# Designing a minibinder against a clostridial polyvalent protein associated domain

The target is a large polyvalent protein associated domain-containing protein from Clostridia, and the sequence shown may be one domain of it.

Target sequence: MKIKIYQISTEKDKRNLLFMGFEFTQRHGGVDPTEYELVFEGEVEAKHLETVYYIFNTSSEMPAGYRGRSLSVSDVVVTEDGAFFCDSFGFTKLLEEFNVREGV

Starting binder, the first reference: SSKEAFKEAKKIFEKMRKNGTSEEEAYEVLVSIEDPKAKLFLKILLYAYSQSPKMADELIEYLSKSDFSSPKDVLQAFSDFYRDYRKRLLLQ

This is the structural model for those sequences.
């Protein structure tokens, strides 16, 4: 499956939502793509998002080109099917467009 | 220094844990911290605790044995710890 992984930048986390779940984030203004940075873009051998979580949280080495921390709560995984928020108990599909502008 | 920031964050975290602080109360305390390094450490400790109390205990021990020159090094160390911890759970 082809994916992009985005993580909240510690320098852009003005609302202190890094590592917060989806419900908490929604109560505090919702997911804001401007707080995120791209940490991985590539293809992984996975059919389900749970497998993606496993790969990026149990591997001795991160897949080639990975530039971030372990896939964690508050991260966003973008697939052909949409953008998915990594929640405390799985993934929540985002209903709004998730577009991170490069260079901001 | 990072050692001072960690000691401060640990002190705040242990008080929260002892008092049974709610998620919203913990967030209010986190927001009030002015030192960016102490704030980062507290974010990491709170996240580990949200996964399990045992993970937080082990993370404190792991971080107390290290010295960090930058926030990037702290996040990398946490990432390495988290992957190791998750791998150990899979042996169950």

Every structure and every binding outcome below was computed by a structure prediction model; none was measured in the lab.

## E24Q/L90M

Let's talk about E24Q/L90M. The pair was not predicted to change binding to the target, so the reference stayed as it was. Glu24, on the binder's helix 2, had packed against the target's Phe24 and formed a salt bridge with its Arg27. Gln24 only grazed Phe24 and His28. On helix 5, Leu90 had packed on the target's Tyr54 and Thr58, and Met90 kept only Tyr54. Glutamine has no charge to offer Arg27, yet the model registered no overall cost.

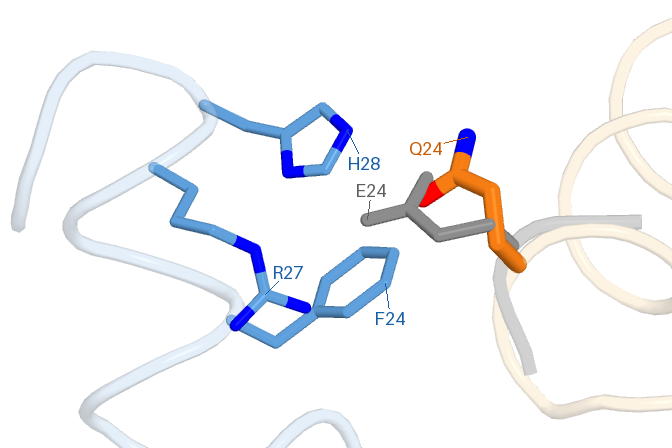
Close-up of E24Q, with the old side chain in gray, the new one in orange and the target's Phe24, Arg27 and His28 in blue. Each close-up shows one of several predicted models, with close polar atoms joined by dashes; the description keeps to bonds found in a majority of the models.

## E24R/R83K

Judged against the reference, the E24R/R83K candidate's predicted hold on the target was far looser, and neither substitution was kept. Glu24 had paired with the target's Arg27. Arg83, on helix 5, had packed on the target's Asn57 and Met62 and hydrogen-bonded to the backbone of Ser59. The model could not place either new side chain with confidence. A plausible factor is that Arg24 put a positive charge where the target already has one, but the two changes can't be separated.

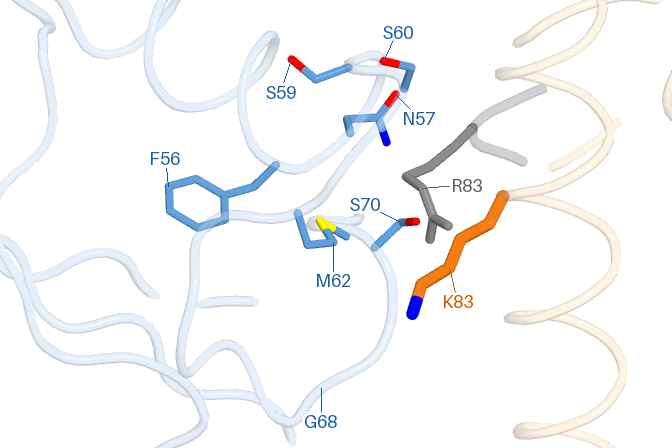
Close-up of R83K, with the target's Phe56, Asn57, Ser59, Ser60, Met62, Gly68 and Ser70.

## L75V/S79T

With L75V/S79T made, binding to the target was likely to be much poorer, and the reference stood. Both positions lie on helix 5. Val75 still packed on the target's Thr10 and added Arg69. Ser79 had packed on Arg69 and hydrogen-bonded to Ser70 through both its side chain and its backbone; Thr79 kept only the Arg69 packing. Threonine's extra methyl group may have crowded out the Ser70 bonds, though L75V could also have contributed.

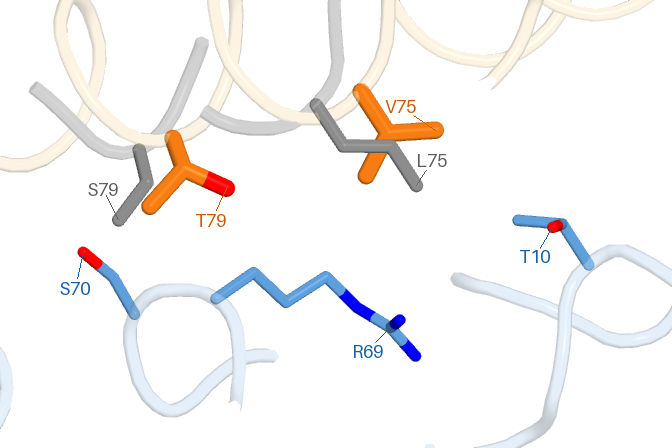
Close-up of S79T and L75V, with the target's Thr10, Arg69 and Ser70.

## Y27H/R86N

Now, when it comes to Y27H/R86N, predicted binding to the target got better, and both substitutions went into the new reference. On helix 2, Tyr27 had hydrogen-bonded to the backbone of the target's Arg15 and packed on Asn16, Phe24 and His28. His27 bonded to the backbone of both Arg15 and Asn16, and still packed on Asn16 and Phe24. On helix 5, Arg86 had made only glancing contact, whereas Asn86 hydrogen-bonded to the backbone of Asn57. Two smaller polar side chains probably suited the exposed backbone here, but the gain belongs to the pair.

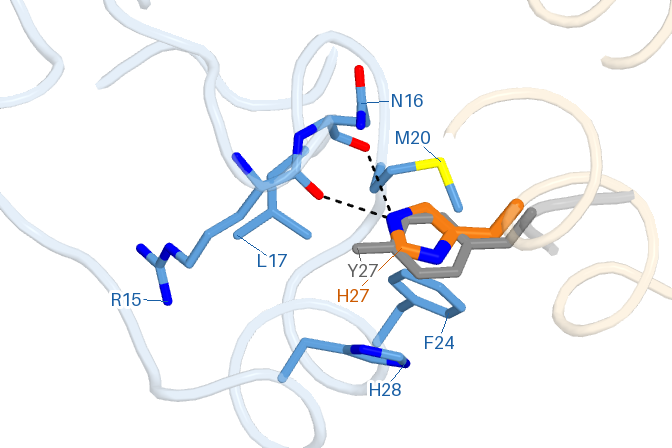
Close-up of Y27H, with the target's Arg15, Asn16, Leu17, Met20, Phe24 and His28.

## Y82K

As for Y82K, the binder ended up with better predicted binding, and Lys82 joined the reference. On helix 5, Tyr82 had hydrogen-bonded to the target's Tyr53 and packed on Asn57. Lys82 gave those up for hydrogen bonds to the side chains of Asn57, Ser70 and Ser72 and to the backbone of Leu71. This was a single change, so the gain is its own. A long, flexible, charged side chain seems a better match for this polar patch than an aromatic ring.

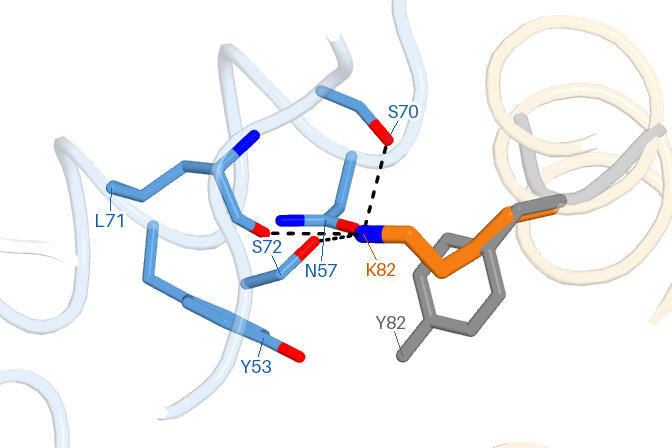
Close-up of Y82K, with the target's Tyr53, Asn57, Ser70, Leu71 and Ser72.

## Y47L/L75Q

Let's talk about Y47L/L75Q. Together they were predicted to hurt binding to the target, and the reference was unchanged. Tyr47, on helix 3, packed on the target's Phe19, Ser72 and Val73 and hydrogen-bonded to the backbone of Val73. Leu47 kept Phe19 and Val73 but, with no hydroxyl, could not make the hydrogen bond. Gln75, on helix 5, actually gained contacts, bonding to and packing on Thr10 and Arg69. The loss at position 47 may have outweighed that gain.

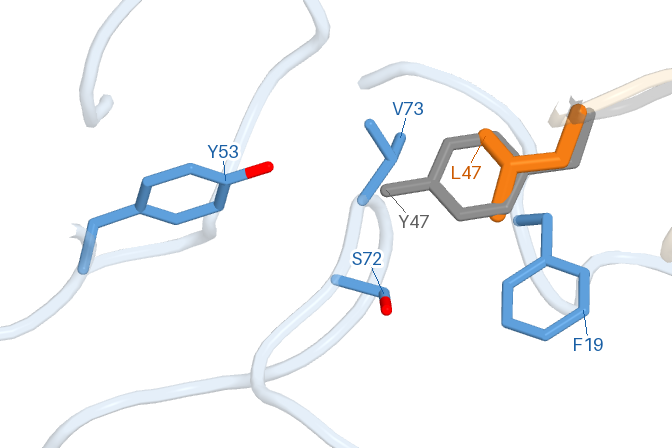
Close-up of Y47L, with the target's Phe19, Tyr53, Ser72 and Val73.

## I44Q/F78V

Judged against the reference, the I44Q/F78V candidate's predicted hold on the target was far looser, so it was dropped. Ile44 on helix 3 and Phe78 on helix 5 both packed on the target's Phe19. Neither replacement was positioned with any certainty by the model. The likely reason is that glutamine is polar and valine is much smaller than phenylalanine, so both would offer Phe19 a weaker greasy surface.

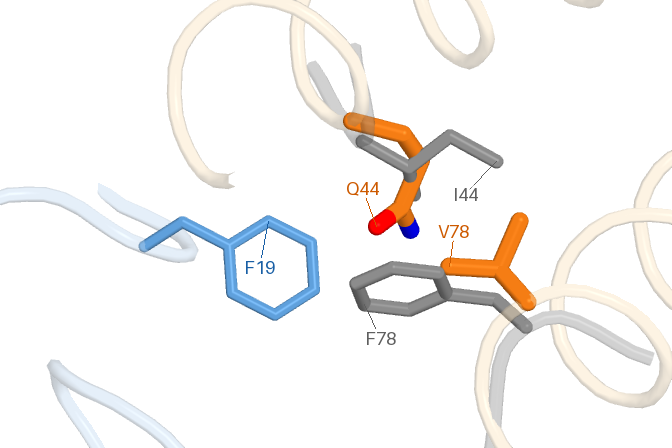
Close-up of I44Q and F78V, with the target's Phe19.

## I44M/Y47W

With I44M/Y47W made, binding to the target was likely to be much poorer, and the reference carried on without them. Met44 made only slight contact with the target's Phe19, where Ile44 had packed firmly. Trp47 still packed on Phe19 and Val73 but lost Ser72 and the hydrogen bond to Val73's backbone. Tryptophan is aromatic like tyrosine but bulkier and without the hydroxyl, which may be why it was a poor substitute.

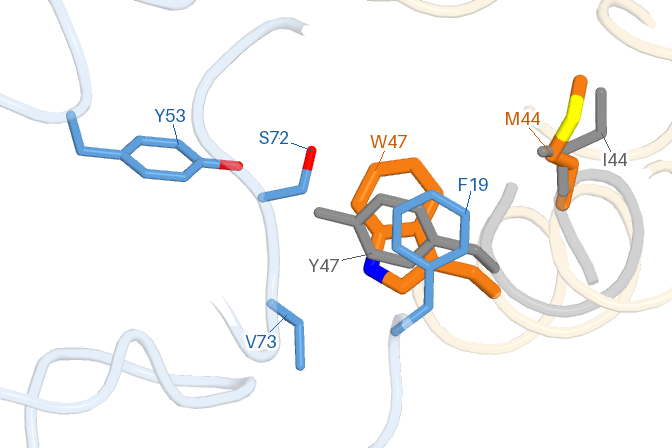
Close-up of Y47W and I44M, with the target's Phe19, Tyr53, Ser72 and Val73.

## Y47Q/L75I

Now, when it comes to Y47Q/L75I, predicted binding to the target got much worse, and neither substitution was adopted. Gln47 held on to the target's Phe19 but lost Ser72, Val73 and the backbone hydrogen bond. Ile75 packed on Thr10, Phe19 and Arg69, more than Leu75 had. Glutamine lacks an aromatic ring, which probably weakened the packing at position 47, and the extra contacts at 75 evidently did not make up the difference.

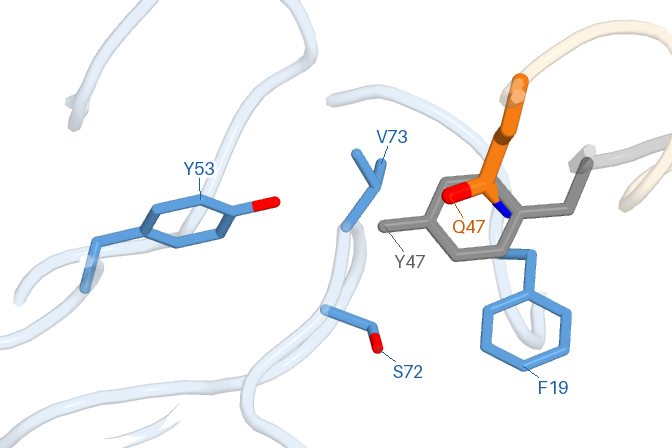
Close-up of Y47Q, with the target's Phe19, Tyr53, Ser72 and Val73.

## T21A/S22T

As for T21A/S22T, the binder ended up with predicted binding about as good as before, and the reference kept Thr21 and Ser22. Both residues sit in a loop, and neither the old nor the new side chains had a lasting contact with the target. Small changes away from the interface would be expected to matter little.

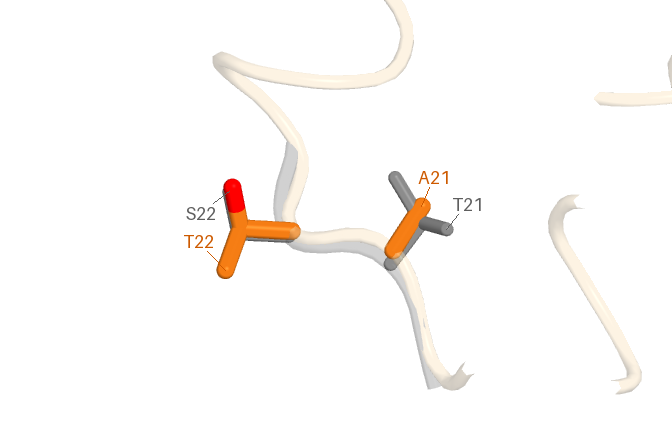
Close-up of T21A and S22T, with no target residue near enough to draw.

## K43Q/K87R

Let's talk about K43Q/K87R. The pair was predicted to help binding to the target, and both became part of the reference. On helix 3, Lys43 had formed a salt bridge with the target's Asp13, hydrogen-bonded to Asn16 and packed on Asn16 and Leu18; Gln43 kept only Leu18. On helix 5, Lys87 had a hydrogen bond to Ser60. Arg87 bonded to the backbone of Thr58 and Ser59 and packed on Thr58 and Ser60. Arginine's larger, multiply bonding head group may explain the gain, since the contacts at 43 shrank, but the two were never tested apart.

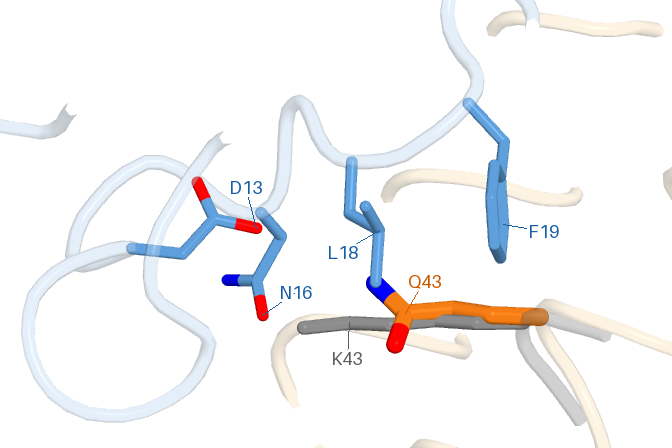
Close-up of K43Q, with the target's Asp13, Asn16, Leu18 and Phe19.

## E28D

Judged against the reference, the E28D candidate's predicted hold on the target was neither firmer nor looser, and Glu28 stayed. This helix 2 position had no steady contact with the target under either residue, and the charge was unchanged, so a flat result is unsurprising.

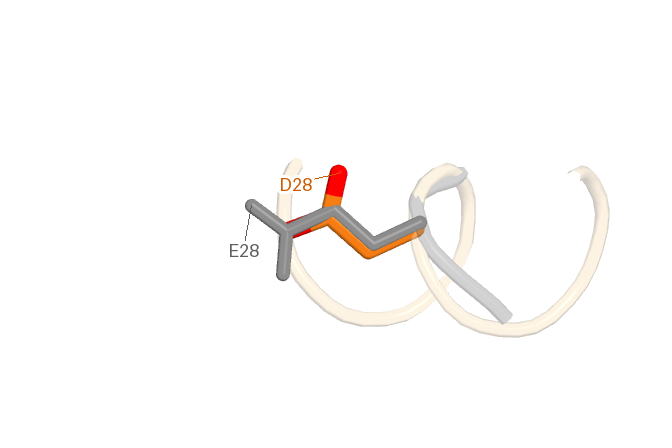
Close-up of E28D, with no target residue near enough to draw.

## K39E/R87D

With K39E/R87D made, binding to the target was likely to be much poorer, and the reference was retained. On helix 3, Lys39 hydrogen-bonded to the target's Asn16 and packed on it; Glu39 kept the bond but not the packing. On helix 5, Asp87 bonded to Ser59 but lost Thr58 and Ser60. Aspartate is shorter than arginine and oppositely charged, which may account for its smaller reach, though K39E reversed a charge too.

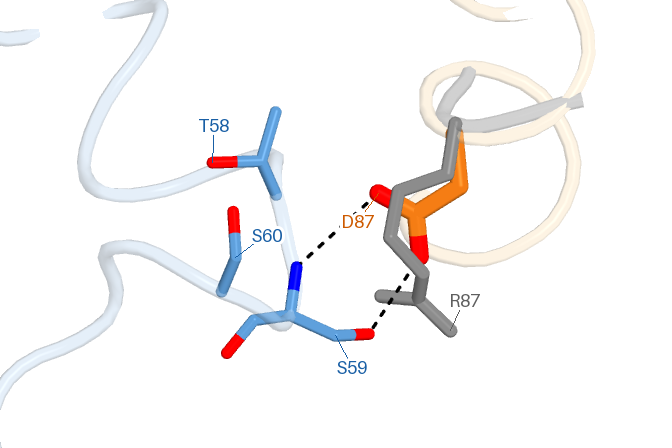
Close-up of R87D, with the target's Thr58, Ser59 and Ser60.

## E24F/R83K

Now, when it comes to E24F/R83K, predicted binding to the target got worse, and the reference held its place. Glu24 had by now added a hydrogen bond to the target's His28 to its Arg27 salt bridge and Phe24 packing. Phe24 on the binder merely brushed the target's own Phe24. Lys83 kept much of Arg83's packing but lost Ser59 packing and the bond to Ser60's backbone. An uncharged ring cannot replace a salt bridge, which may be part of the cost.

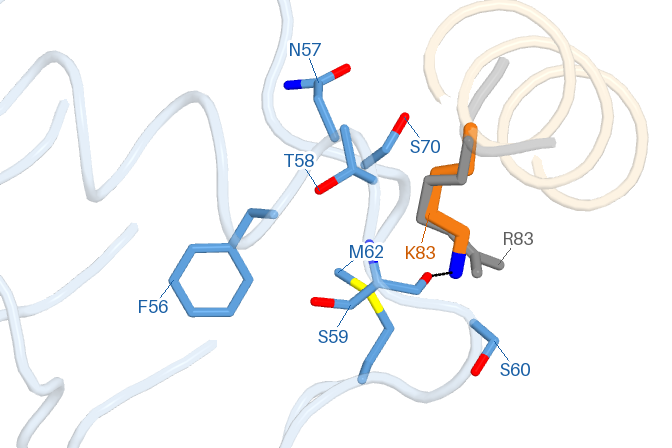
Close-up of R83K, with the target's Phe56, Asn57, Thr58, Ser59, Ser60, Met62 and Ser70.

## V74I

As for V74I, the binder ended up with predicted binding about as good as before, and Val74 remained. This helix 5 residue had no steady contact with the target before or after. Swapping one greasy side chain for a slightly larger one seems to have been neutral here.

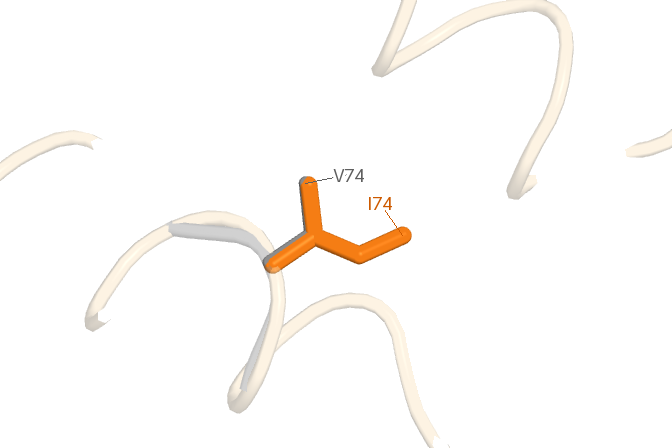
Close-up of V74I, with no target residue near enough to draw.

## Y47N/P71K

Let's talk about Y47N/P71K. The pair was not predicted to change binding to the target, and the reference was left alone. Asn47 kept only the packing on the target's Phe19. Pro71, on helix 5, had touched nothing steadily, while Lys71 formed a salt bridge with the target's Glu11 and hydrogen-bonded to the backbone of Thr10. The new charge pairing may have offset what was lost at 47.

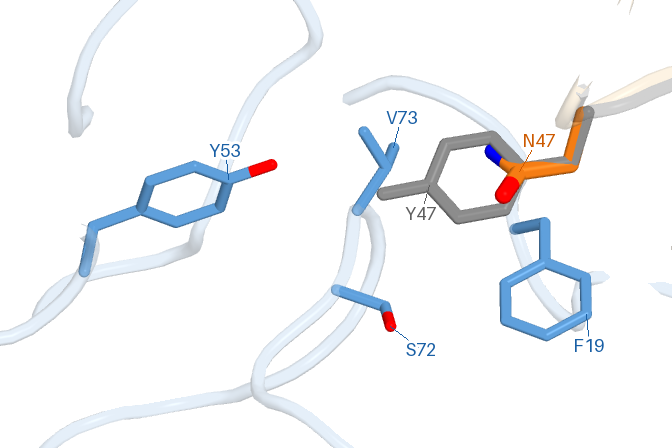
Close-up of Y47N, with the target's Phe19, Tyr53, Ser72 and Val73.

## S66L

Judged against the reference, the S66L candidate's predicted hold on the target was neither firmer nor looser, and Ser66 was kept. This loop residue had no steady contact with the target, and the larger, greasier leucine found none either.

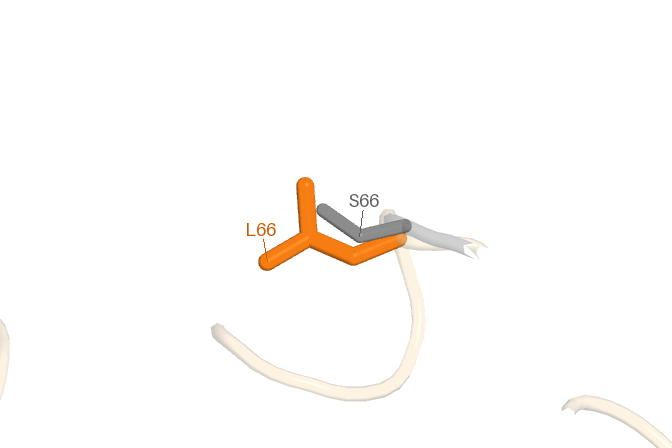
Close-up of S66L, with no target residue near enough to draw.

## H27E/K39L

With H27E/K39L made, binding to the target was likely to be much poorer, and the reference kept His27 and Lys39. Glu27 formed a salt bridge with the target's Arg27 and packed on Phe24 and His28, but lost His27's bonds to the backbone of Arg15 and Asn16. Leu39 still packed on Asn16 but, being nonpolar, could not hydrogen-bond to it. The binder's Glu23 also came close to the target's Glu23, a like-charge pairing that may have added to the cost.

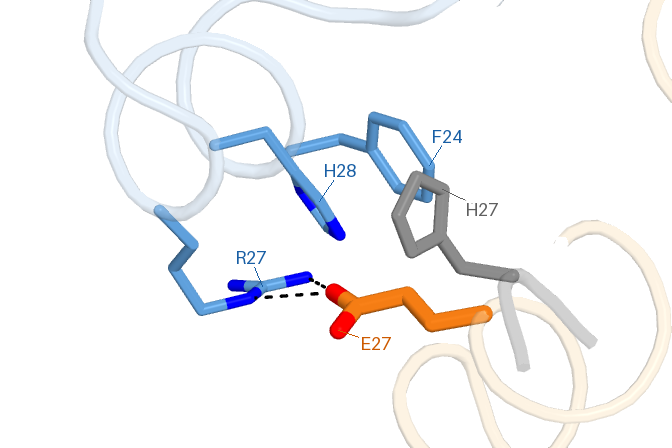
Close-up of H27E, with the old binder laid onto the new pose and the target's Phe24, Arg27 and His28.

## The overall best

The best design overall carries Y27H, R86N, Y82K, K43Q and K87R, and its predicted binding is far better than the starting binder's.

Final binder: SSKEAFKEAKKIFEKMRKNGTSEEEAHEVLVSIEDPKAKLFLQILLYAYSQSPKMADELIEYLSKSDFSSPKDVLQAFSDFKRDYNRRLLLQ

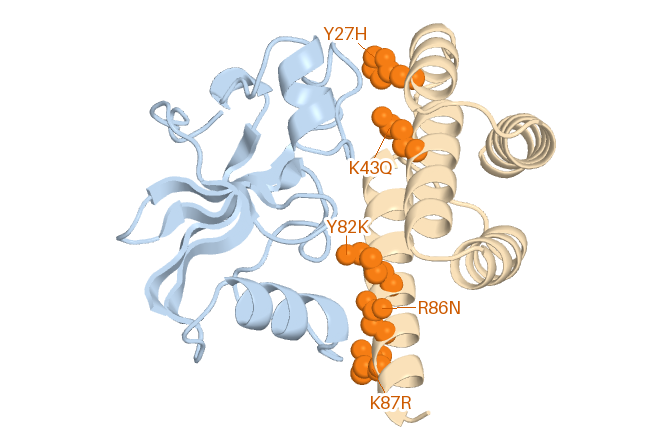
The whole final complex, with the target in pale blue, the binder in pale orange and the side chains that differ from the start as orange spheres.

## What this target wants from a binder

The predictions favor a greasy center around the target's Phe19. Ile44 and Phe78 pack there, and the candidates that altered them fell far behind, though always with two changes at once. Tyr47 belongs to the same center, and its ring and hydroxyl both look useful. Leucine, tryptophan and glutamine there all came with losses; asparagine broke even, but only alongside P71K, so that lesson keeps some doubt.

Around this center, the predictions favor polar side chains that reach the target's backbone and serines. Lys82 has the clearest support, as it was tested alone. Arg87 and Asn86 look helpful on helix 5, and His27 on helix 2, but each arrived with a partner. Arg83 and Ser79 are best left alone: lysine at 83 lost ground twice and threonine at 79 once, each time in company. Lys39 is worth keeping for Asn16, with the same caveat.

Charge deserves care near the target's Arg27. Glutamate at 24 suits it, glutamine was tolerated, and arginine or phenylalanine came with losses. A salt bridge alone is no guarantee, since Glu27 gained one in a much poorer candidate, and K43Q gave one up in a better one. Changes at positions 21, 22, 28, 66 and 74, which don't touch the target, made no predicted difference, so effort is better spent on the interface.